Mutating a minibinder against a predicted kinase

The target was a predicted kinase from Alphaproteobacteria, or possibly one domain of it.

Target sequence: MGYLGGPQILLASEPSNADPAHVTTLYLLCGKIAAGKSTLARRLAVRPATLLISEDHWMSNLFLDELHTIGDYADLSARLRAAMGPHVVDILRTGLSVVLDFPANTVEYRNWMRSLVDQARVAHELHFLDVPDMICKQRLRERNANGKHPFEVSEAVYDLFTSYFVPPGPTEDFNVVVHAAGIQQSEV

Starting binder: METLMERIQKLMNALAAVPPDKLSPSEKLDLIFMMERVYDRVYDGEASEDDEPMIEKLERIMARIQ

Backbone model:
């Protein structure tokens, strides 16, 4: 039985029928609010030999009692990334793929993620849910029309929450997989 | 009685209503990061046991901001 124990031998044997477990990959996700990031992260994580690592799971279980102010969040999340970065690299080097469910909507966060790809020397995919604002707003309006609660998210709140988003740029050197608005999100 | 979606929507609306002099831009951005990720999980039907305690913490933080 061939597997990833040897340097490069197993990757060459069946490229057309490649077992997904044979290509260790770091999966990253970015996109605006309500674009489907959590759905896609879950779908990627069910792939063979793939582990979901979520920042919020760790923040909640390690630091919730220490989180009293917004300044605490910045400090604790930076400490978490400093610990988790090397750990993710180690995991990838064992041949296990990772869906890294950490914030990736800014260049600064993506620079950190780029460094993990470079250190691990593995394949990567940056999944960009490039859903136009009008479609995301339409989805929120449709949910609001069916909702019974007066605290629905308005277009102004949507605009605020998307104001920090920076789409992936060509100089960032990611292998970008685009999920455009003309594609049914449920089909990805 | 309130769903997780109702609670996170109230938090997002409250953040949008905070006067400019109550939060620094970096503080506002950090709250946006925290709330968006919770919202996305709840919206997508991917909420977990971690989300309610995080919402409770956000509610306490927002309550301090008058």
């Amino acid at each position: 039985m061939g597997y990833l124990g040897g340097p490069q031998i197993l990757l060459a044997s069946e490229p057309s029928n490649a077992d997904p477990a044979h290509v260790t990959t770091l999966y990253l996700l970015c996109g605006k609010i309500a674009a489907g990031k959590s759905t896609l992260a879950r779908r990627l994580a069910v792939r063979p030999a793939t582990l979901l690592i979520s920042e919020d799971h760790w923040m909640s279980n390690l630091f919730l009692d220490e989180l009293h102010t917004i300044g605490d969040y910045a400090d604790l999340s930076a400490r978490l990334r400093a610990a988790m970065g090397p750990h993710v690299v180690d995991i990838l080097r064992t041949g296990l793929s990772v869906v890294l469910d950490f914030p990736a909507n800014t260049v600064e966060y993506r620079n950190w993620m780029r460094s993990l790809v470079d250190q691990a020397r593995v394949a990567h995919e940056l999944h960009f849910l490039d859903v136009p604002d009008m479609i995301c707003k339409q989805r929120l309006r449709e949910r609001n029309a069916n909702g019974k609660h007066p605290f629905e998210v308005s277009e102004a709140v949507y605009d605020l929450f998307t104001s920090y988003f920076v789409p992936p740029g060509p100089t960032e050197d990611f292998n970008v997989v685009v999920h455009a608005a003309g594609i049914q999100q449920s089909e990805v | 009685m309130e769903t997780l979606m109702e609670r996170i929507q109230k938090l997002m609306n409250a953040l949008a209503a905070v006067p400019p002099d109550k939060l620094s831009p970096s503080e506002k951005l950090d709250l946006i990061f925290m709330m968006e990720r919770v919202y996305d999980r709840v919206y997508d039907g991917e909420a977990s046991e971690d989300d309610e305690p995080m919402i409770e913490k956000l509610e306490r933080i927002m309550a301090r901001i008058q």

All structures and effects on binding described here were predicted by computer, and none was measured.

The Q9N/M35F form of the binder was predicted to grip the target about as tightly as the starting design. In the binder's first helix, Q9 had only grazed target F151 and V153, whereas N9 hydrogen-bonded to the F151 backbone. In the second helix, F35 lay against target F161 as methionine had. The new hydrogen bond brought no net gain, so the starting design remained the current lead.

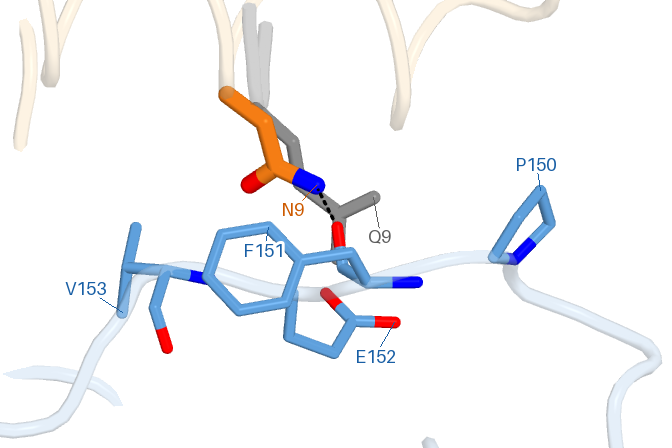
Q9N beside target P150, F151, E152 and V153, with the old side chain gray, the new one orange and target residues blue. The close-ups each come from a single predicted structure, whose polar contacts are dashed; the discussion ignores those that don't recur across predictions.

The L29A/R41Y change, in the second helix, seemed to hurt predicted binding. Binder A29 still touched target Y164, but Y41 found no lasting partner where arginine had formed a salt bridge with target D56. Losing that charge pair was a plausible cause, although the smaller side chain at 29 could also have contributed. The variant was dropped.

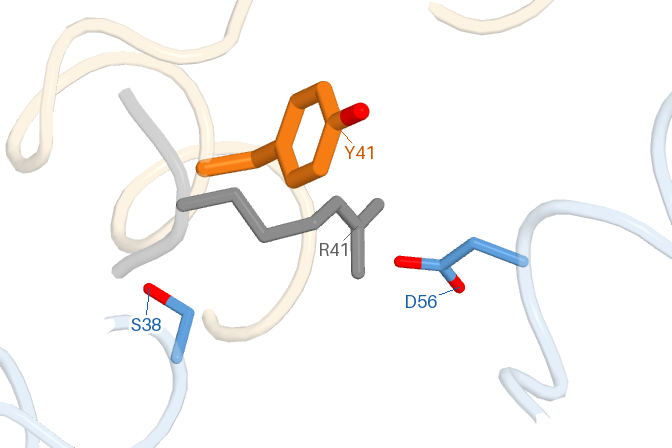
R41Y with target S38 and D56.

The computed verdict on R37D/P53Q was greatly reduced binding. Binder R37, in the second helix, had formed a salt bridge with target D56 and rested against P103. Aspartate instead put a negative charge near the target's acidic E55 and D56, probably turning attraction into repulsion. Q53, in the third helix, made fuller contact with target L64 than proline had, but neither mutation was kept.

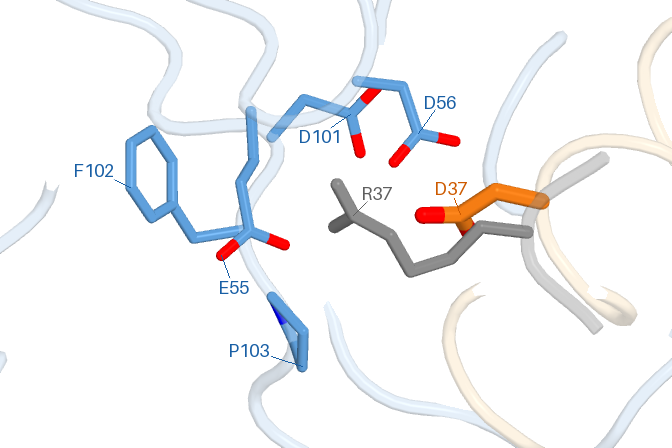
R37D among target E55, D56, D101, F102 and P103.

For A16G/I32Y/Y43F, the prediction was that binding worsened. Binder G16 lost alanine's contact with target V157, and glycine also tends to destabilize helices. Y32, in the second helix, gave up target L160 but hydrogen-bonded to N105 and the F161 backbone. Farther along, F43 retained target A34 and R143 and added L140. The added contacts did not explain the decline, and the current lead stood.

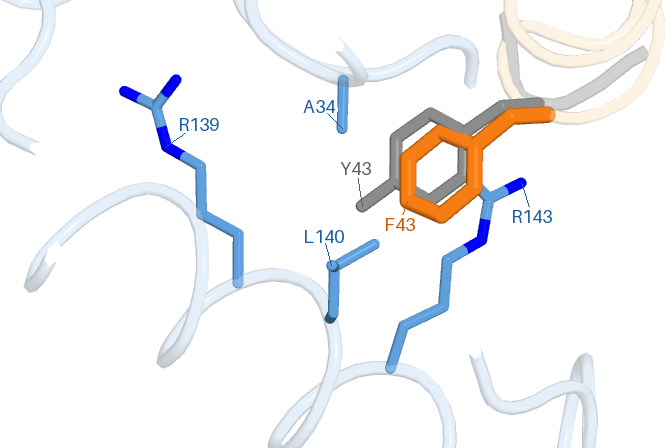
Y43F with target A34, R139, L140 and R143.

The M12Y/M35I form was predicted to grip the target far less tightly and was discarded. Binder Y12, in the first helix, kept target V157 and F161 and added I33, while I35 still met F161. Elsewhere, binder K57 lost its hydrogen bond to the target L67 backbone. Stiffer side chains may have fitted around F161 less well than the flexible methionines, but the contacts did not account for so large a drop.

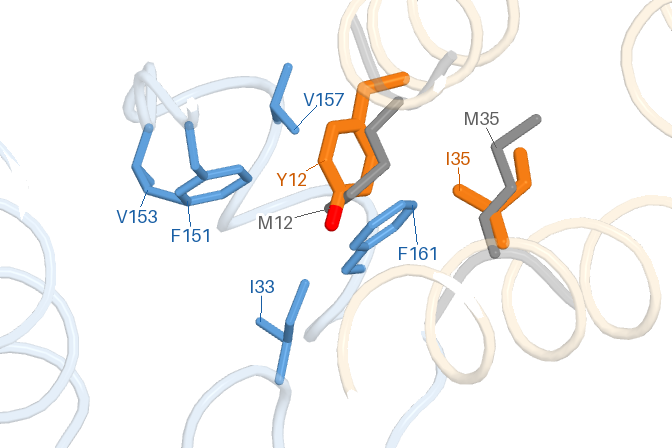
M12Y and M35I near target I33, F151, V153, V157 and F161.

The N13W/I32M/R37H change seemed to hurt in the model. Binder W13, in the first helix, spread over target H149, V153 and V157, and M32 kept isoleucine's partners. H37 hydrogen-bonded to target D56 and D101, but the salt bridge was gone. Histidine is mostly uncharged at neutral pH and was probably a poor substitute for arginine among these acids. The current lead was retained.

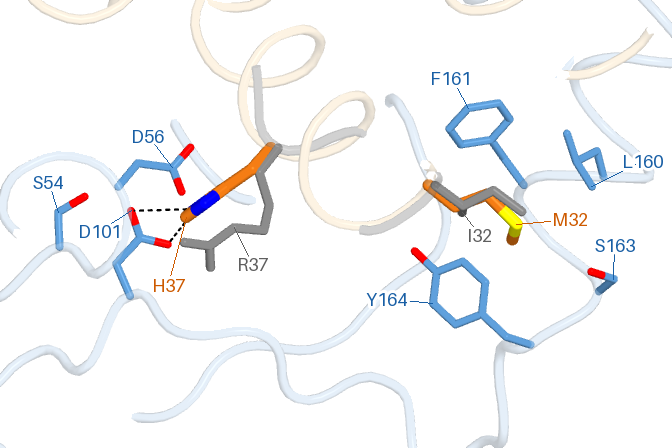
R37H and I32M with target D56, D101, L160, F161 and Y164.

The verdict on D30Y/P53N/I61V was sharply reduced predicted binding. In the second helix, Y30 kept target Y73 and added M59. In the third, N53 had no persistent contact, and V61 traded target I70 for L64 and L67. The binder shifted on the target, with its E27 and L31 also moving from I70 to L67. The bulky tyrosine might have forced that move, though it was not tested alone. The variant was set aside.

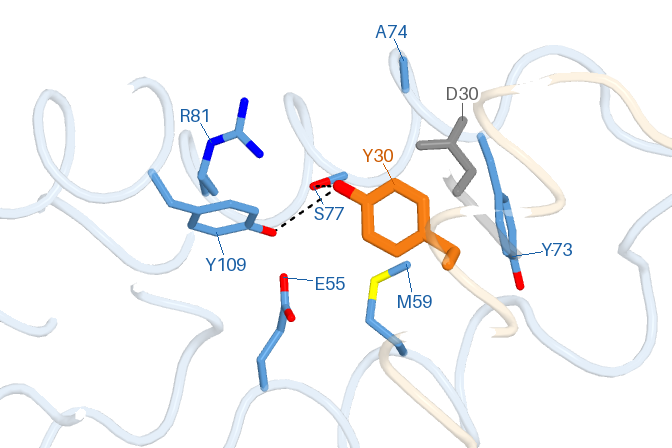
D30Y with target E55, M59, Y73, A74 and Y109.

With E6L/I32W/F33L, modelled binding worsened, leaving the current lead in place. Binder L6 gave the first helix new contacts with target H149 and P150, and L33, in the second, exchanged target Y164 for N105 while keeping Y109. W32 left target L160 and Y164 for I33 and V157. It still touched target F161, but binder M12 and M35 no longer did, suggesting that the large ring had crowded them out.

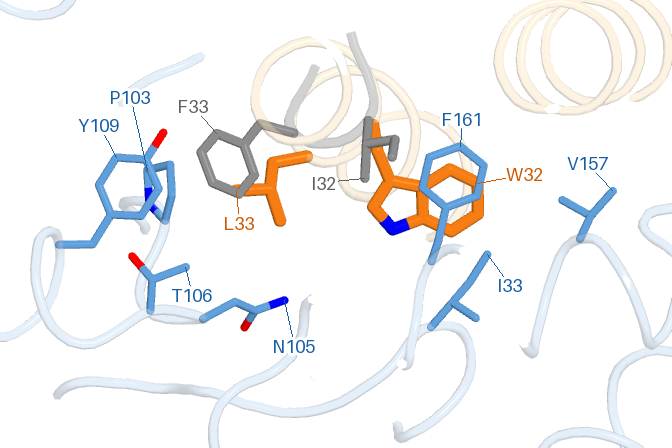
I32W and F33L near target I33, N105, Y109, V157 and F161.

The M5E/E27Y form was expected to hold the target less tightly and was not kept. Binder E5, in the first helix, formed a salt bridge with target R143, which methionine had only brushed. Y27, in the second, kept target I70 and added G71. These apparently favorable contacts left the decline unexplained.

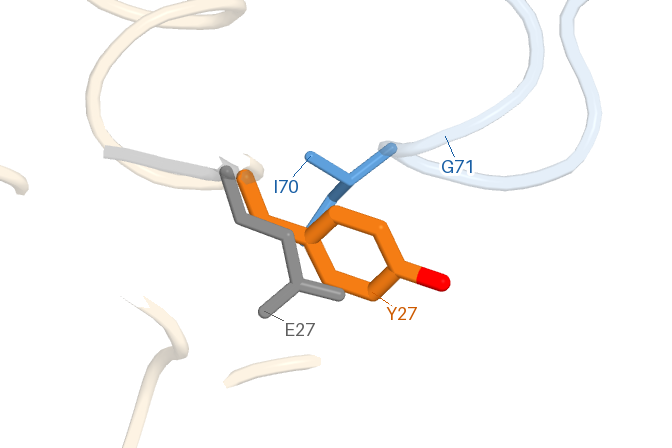
E27Y beside target I70 and G71.

The E6D/F33H/Y43I change seemed to do little to predicted binding. Binder D6 gained a hydrogen bond to target H149, H33 traded target Y109 and Y164 for P103, and I43 stayed against target A34 and R143. Neither original aromatic side chain appeared essential, though gains and losses could have cancelled. The current lead was unchanged.

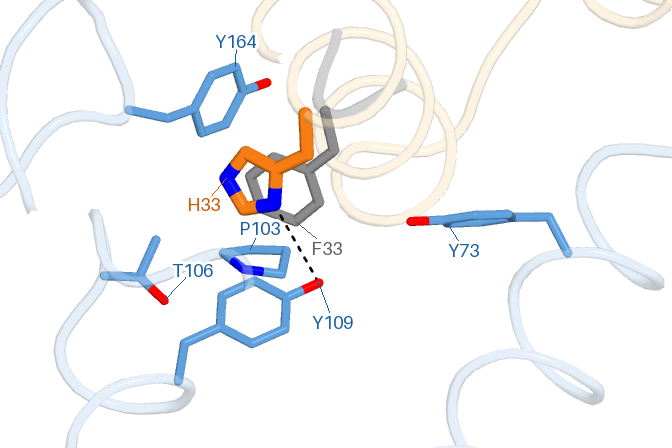
F33H among target Y73, P103, T106, Y109 and Y164.

The modelled verdict on M5E/R37Y was much weaker binding. This time binder E5 made no stable contact, so its earlier salt bridge looked unreliable. Y37 hydrogen-bonded to target S54 and D101, but the salt bridges from binder positions 37 and 41 to target D56 both disappeared. Neutral hydrogen bonds again seemed unable to replace positive charge here, and the variant was dropped.

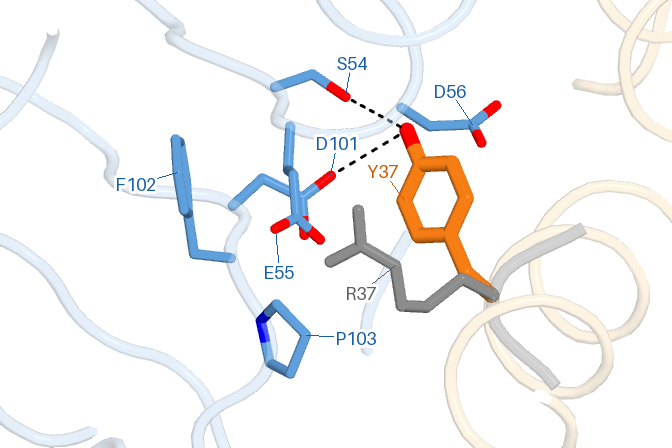
R37Y with target S54, E55, D56, D101 and P103.

For I32V/E46L, the prediction was that binding improved. Binder V32 let go of target L160 but kept F161 and Y164, perhaps fitting more easily than the larger residues tried there. L46, in the loop after the second helix, still lay against target S38 and R42, although glutamate's salt bridge to R42 was lost. Such bridges can be worth little when exposed to water. Neither mutation could be credited alone, and both were carried into the new current lead.

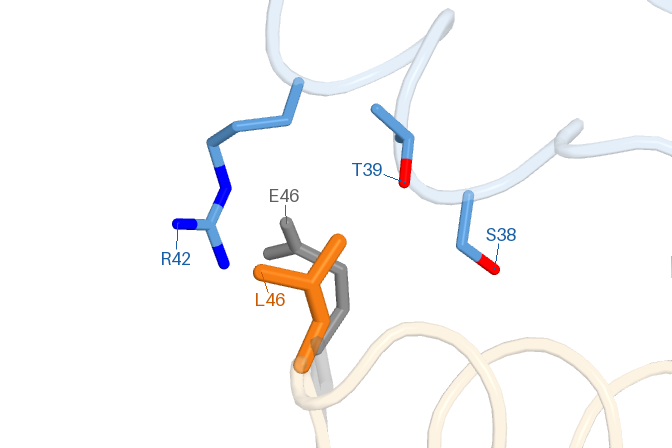
E46L beside target S38, T39 and R42.

The L29F/V32F/R37M form was predicted to grip far less tightly than the new current lead and was discarded. Binder F29 added target T106, and F32 touched the same aromatics as valine. In the current lead, R37 formed salt bridges with target D56 and D101 and hydrogen-bonded to the D101 backbone, whereas M37 merely leaned against D56. Leaving these acids without arginine's charge was the likeliest cost.

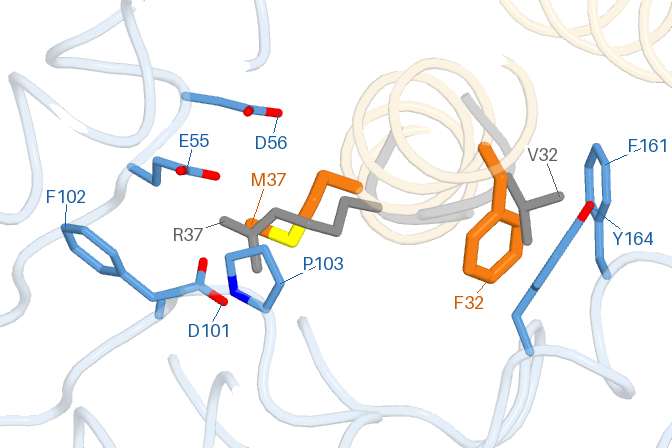
R37M and V32F with target E55, D56, D101, F161 and Y164.

The M12A/L29V/R37E change seemed to hurt computed binding badly. Binder A12 and V29 kept their hydrophobic partners, though with smaller side chains. E37, like aspartate before it, brought negative charge close to target E55 and D56, and repulsion probably contributed to the loss. None of these mutations was adopted.

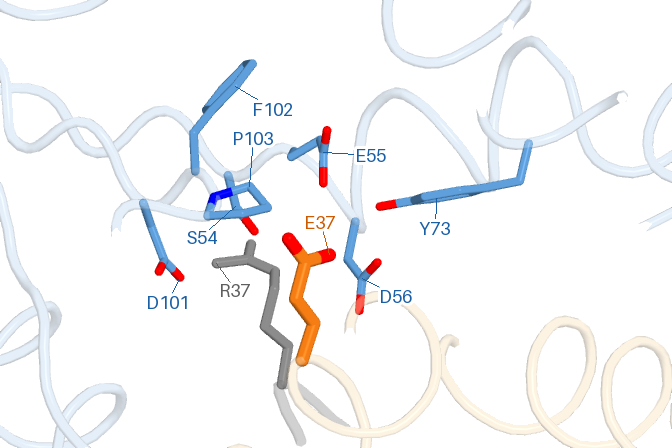
R37E among target E55, D56, Y73, D101 and P103.

The verdict on F33S/D40N/K57I was improved predicted binding. Of phenylalanine's target partners, binder S33 kept only Y109. N40, also in the second helix, lost the salt bridge to target K37 but preserved the hydrogen bond to the A34 backbone. I57, in the third helix, gave up a hydrogen bond to the target L64 backbone while staying against L64 and L67. Isoleucine may have suited those leucines better than lysine, but the contacts did not single out a cause. This variant became the current lead.

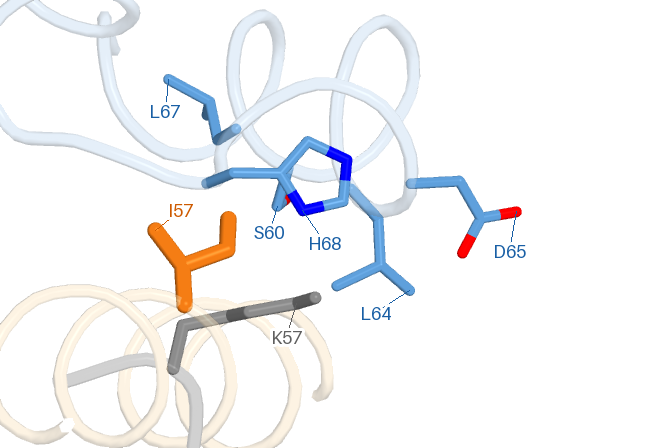
K57I with target S60, L64, D65, L67 and H68.

With N13Q/E36M/P53N, modelled binding held roughly steady. Binder Q13 still only skimmed the target, and N53 touched target L64 as proline had. In the second helix, E36 had formed a salt bridge with target K37 and hydrogen bonds to N105 and the I33 backbone. M36 instead lay against target K32, I33 and F161, and this nonpolar contact may have offset the loss. The current lead stayed.

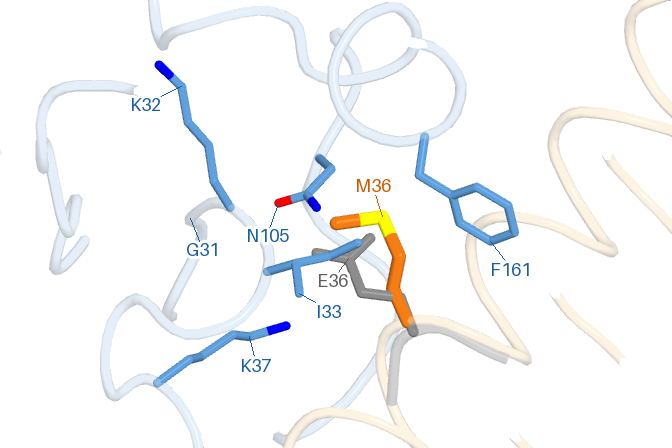
E36M among target K32, I33, K37, N105 and F161.

The Y43F/D44E form was predicted to grip about as tightly as the current lead and was not adopted. Binder F43 kept tyrosine's contacts and added target R139, suggesting that the hydroxyl mattered little. E44, late in the second helix, preserved aspartate's hydrogen bonds to the target S38 and T39 backbone and the T39 side chain. Either acid seemed to serve.

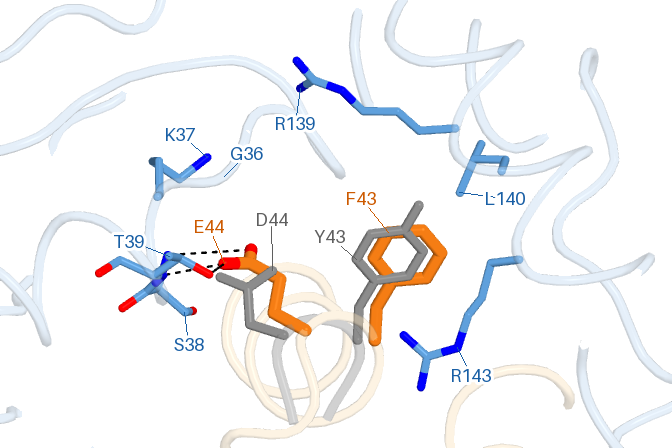
Y43F and D44E with target G36, S38, T39, R139, L140 and R143.

The best design overall carried I32V/F33S/D40N/E46L/K57I. It was predicted to bind far better than the starting design, and its interface was modelled with confidence.

Final binder: METLMERIQKLMNALAAVPPDKLSPSEKLDLVSMMERVYNRVYDGLASEDDEPMIEILERIMARIQ

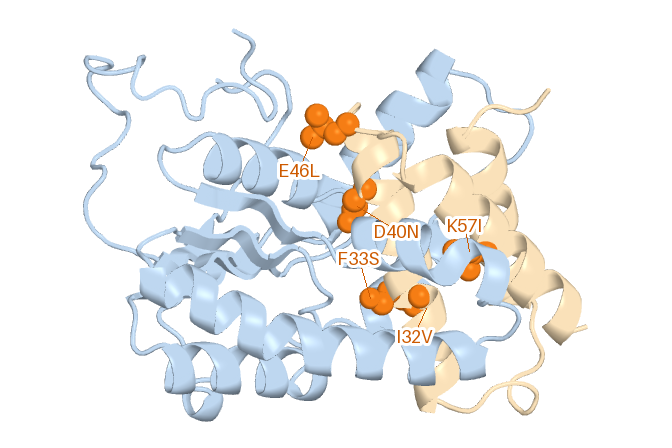
The final complex, with the target pale blue, the binder pale orange and the mutated side chains as orange spheres.

The predictions favored a binder whose second helix supplied positive charge to the target's acidic patch of E55, D56 and D101. Arginine at binder position 37 had the strongest support: every variant replacing it fared worse, always alongside other mutations, and acidic replacements were among the poorest. Binder R41, which also paired with target D56, seemed worth keeping. Nearby, the models supported an acid at binder 44 for target S38 and T39, and a hydrogen-bonding side chain at 40 for the target A34 backbone.

The target's hydrophobic surface around V157, F161 and Y164 appeared to prefer moderately sized nonpolar residues: binder M12, L29, V32 and M35, with phenylalanine tolerated at 35. The predictions argued against bulky residues at 32, and variants altering 12 or 29 also did poorly. Serine sufficed at binder 33, while tyrosine, phenylalanine or isoleucine could serve at 43 against target A34 and R143. Binder L46 against target R42, and I57 against target L64 and L67, belonged to the favored combinations, and keeping binder D30 and I61 near target I70 seemed prudent. Extra contacts or salt bridges did not by themselves bring better predicted binding.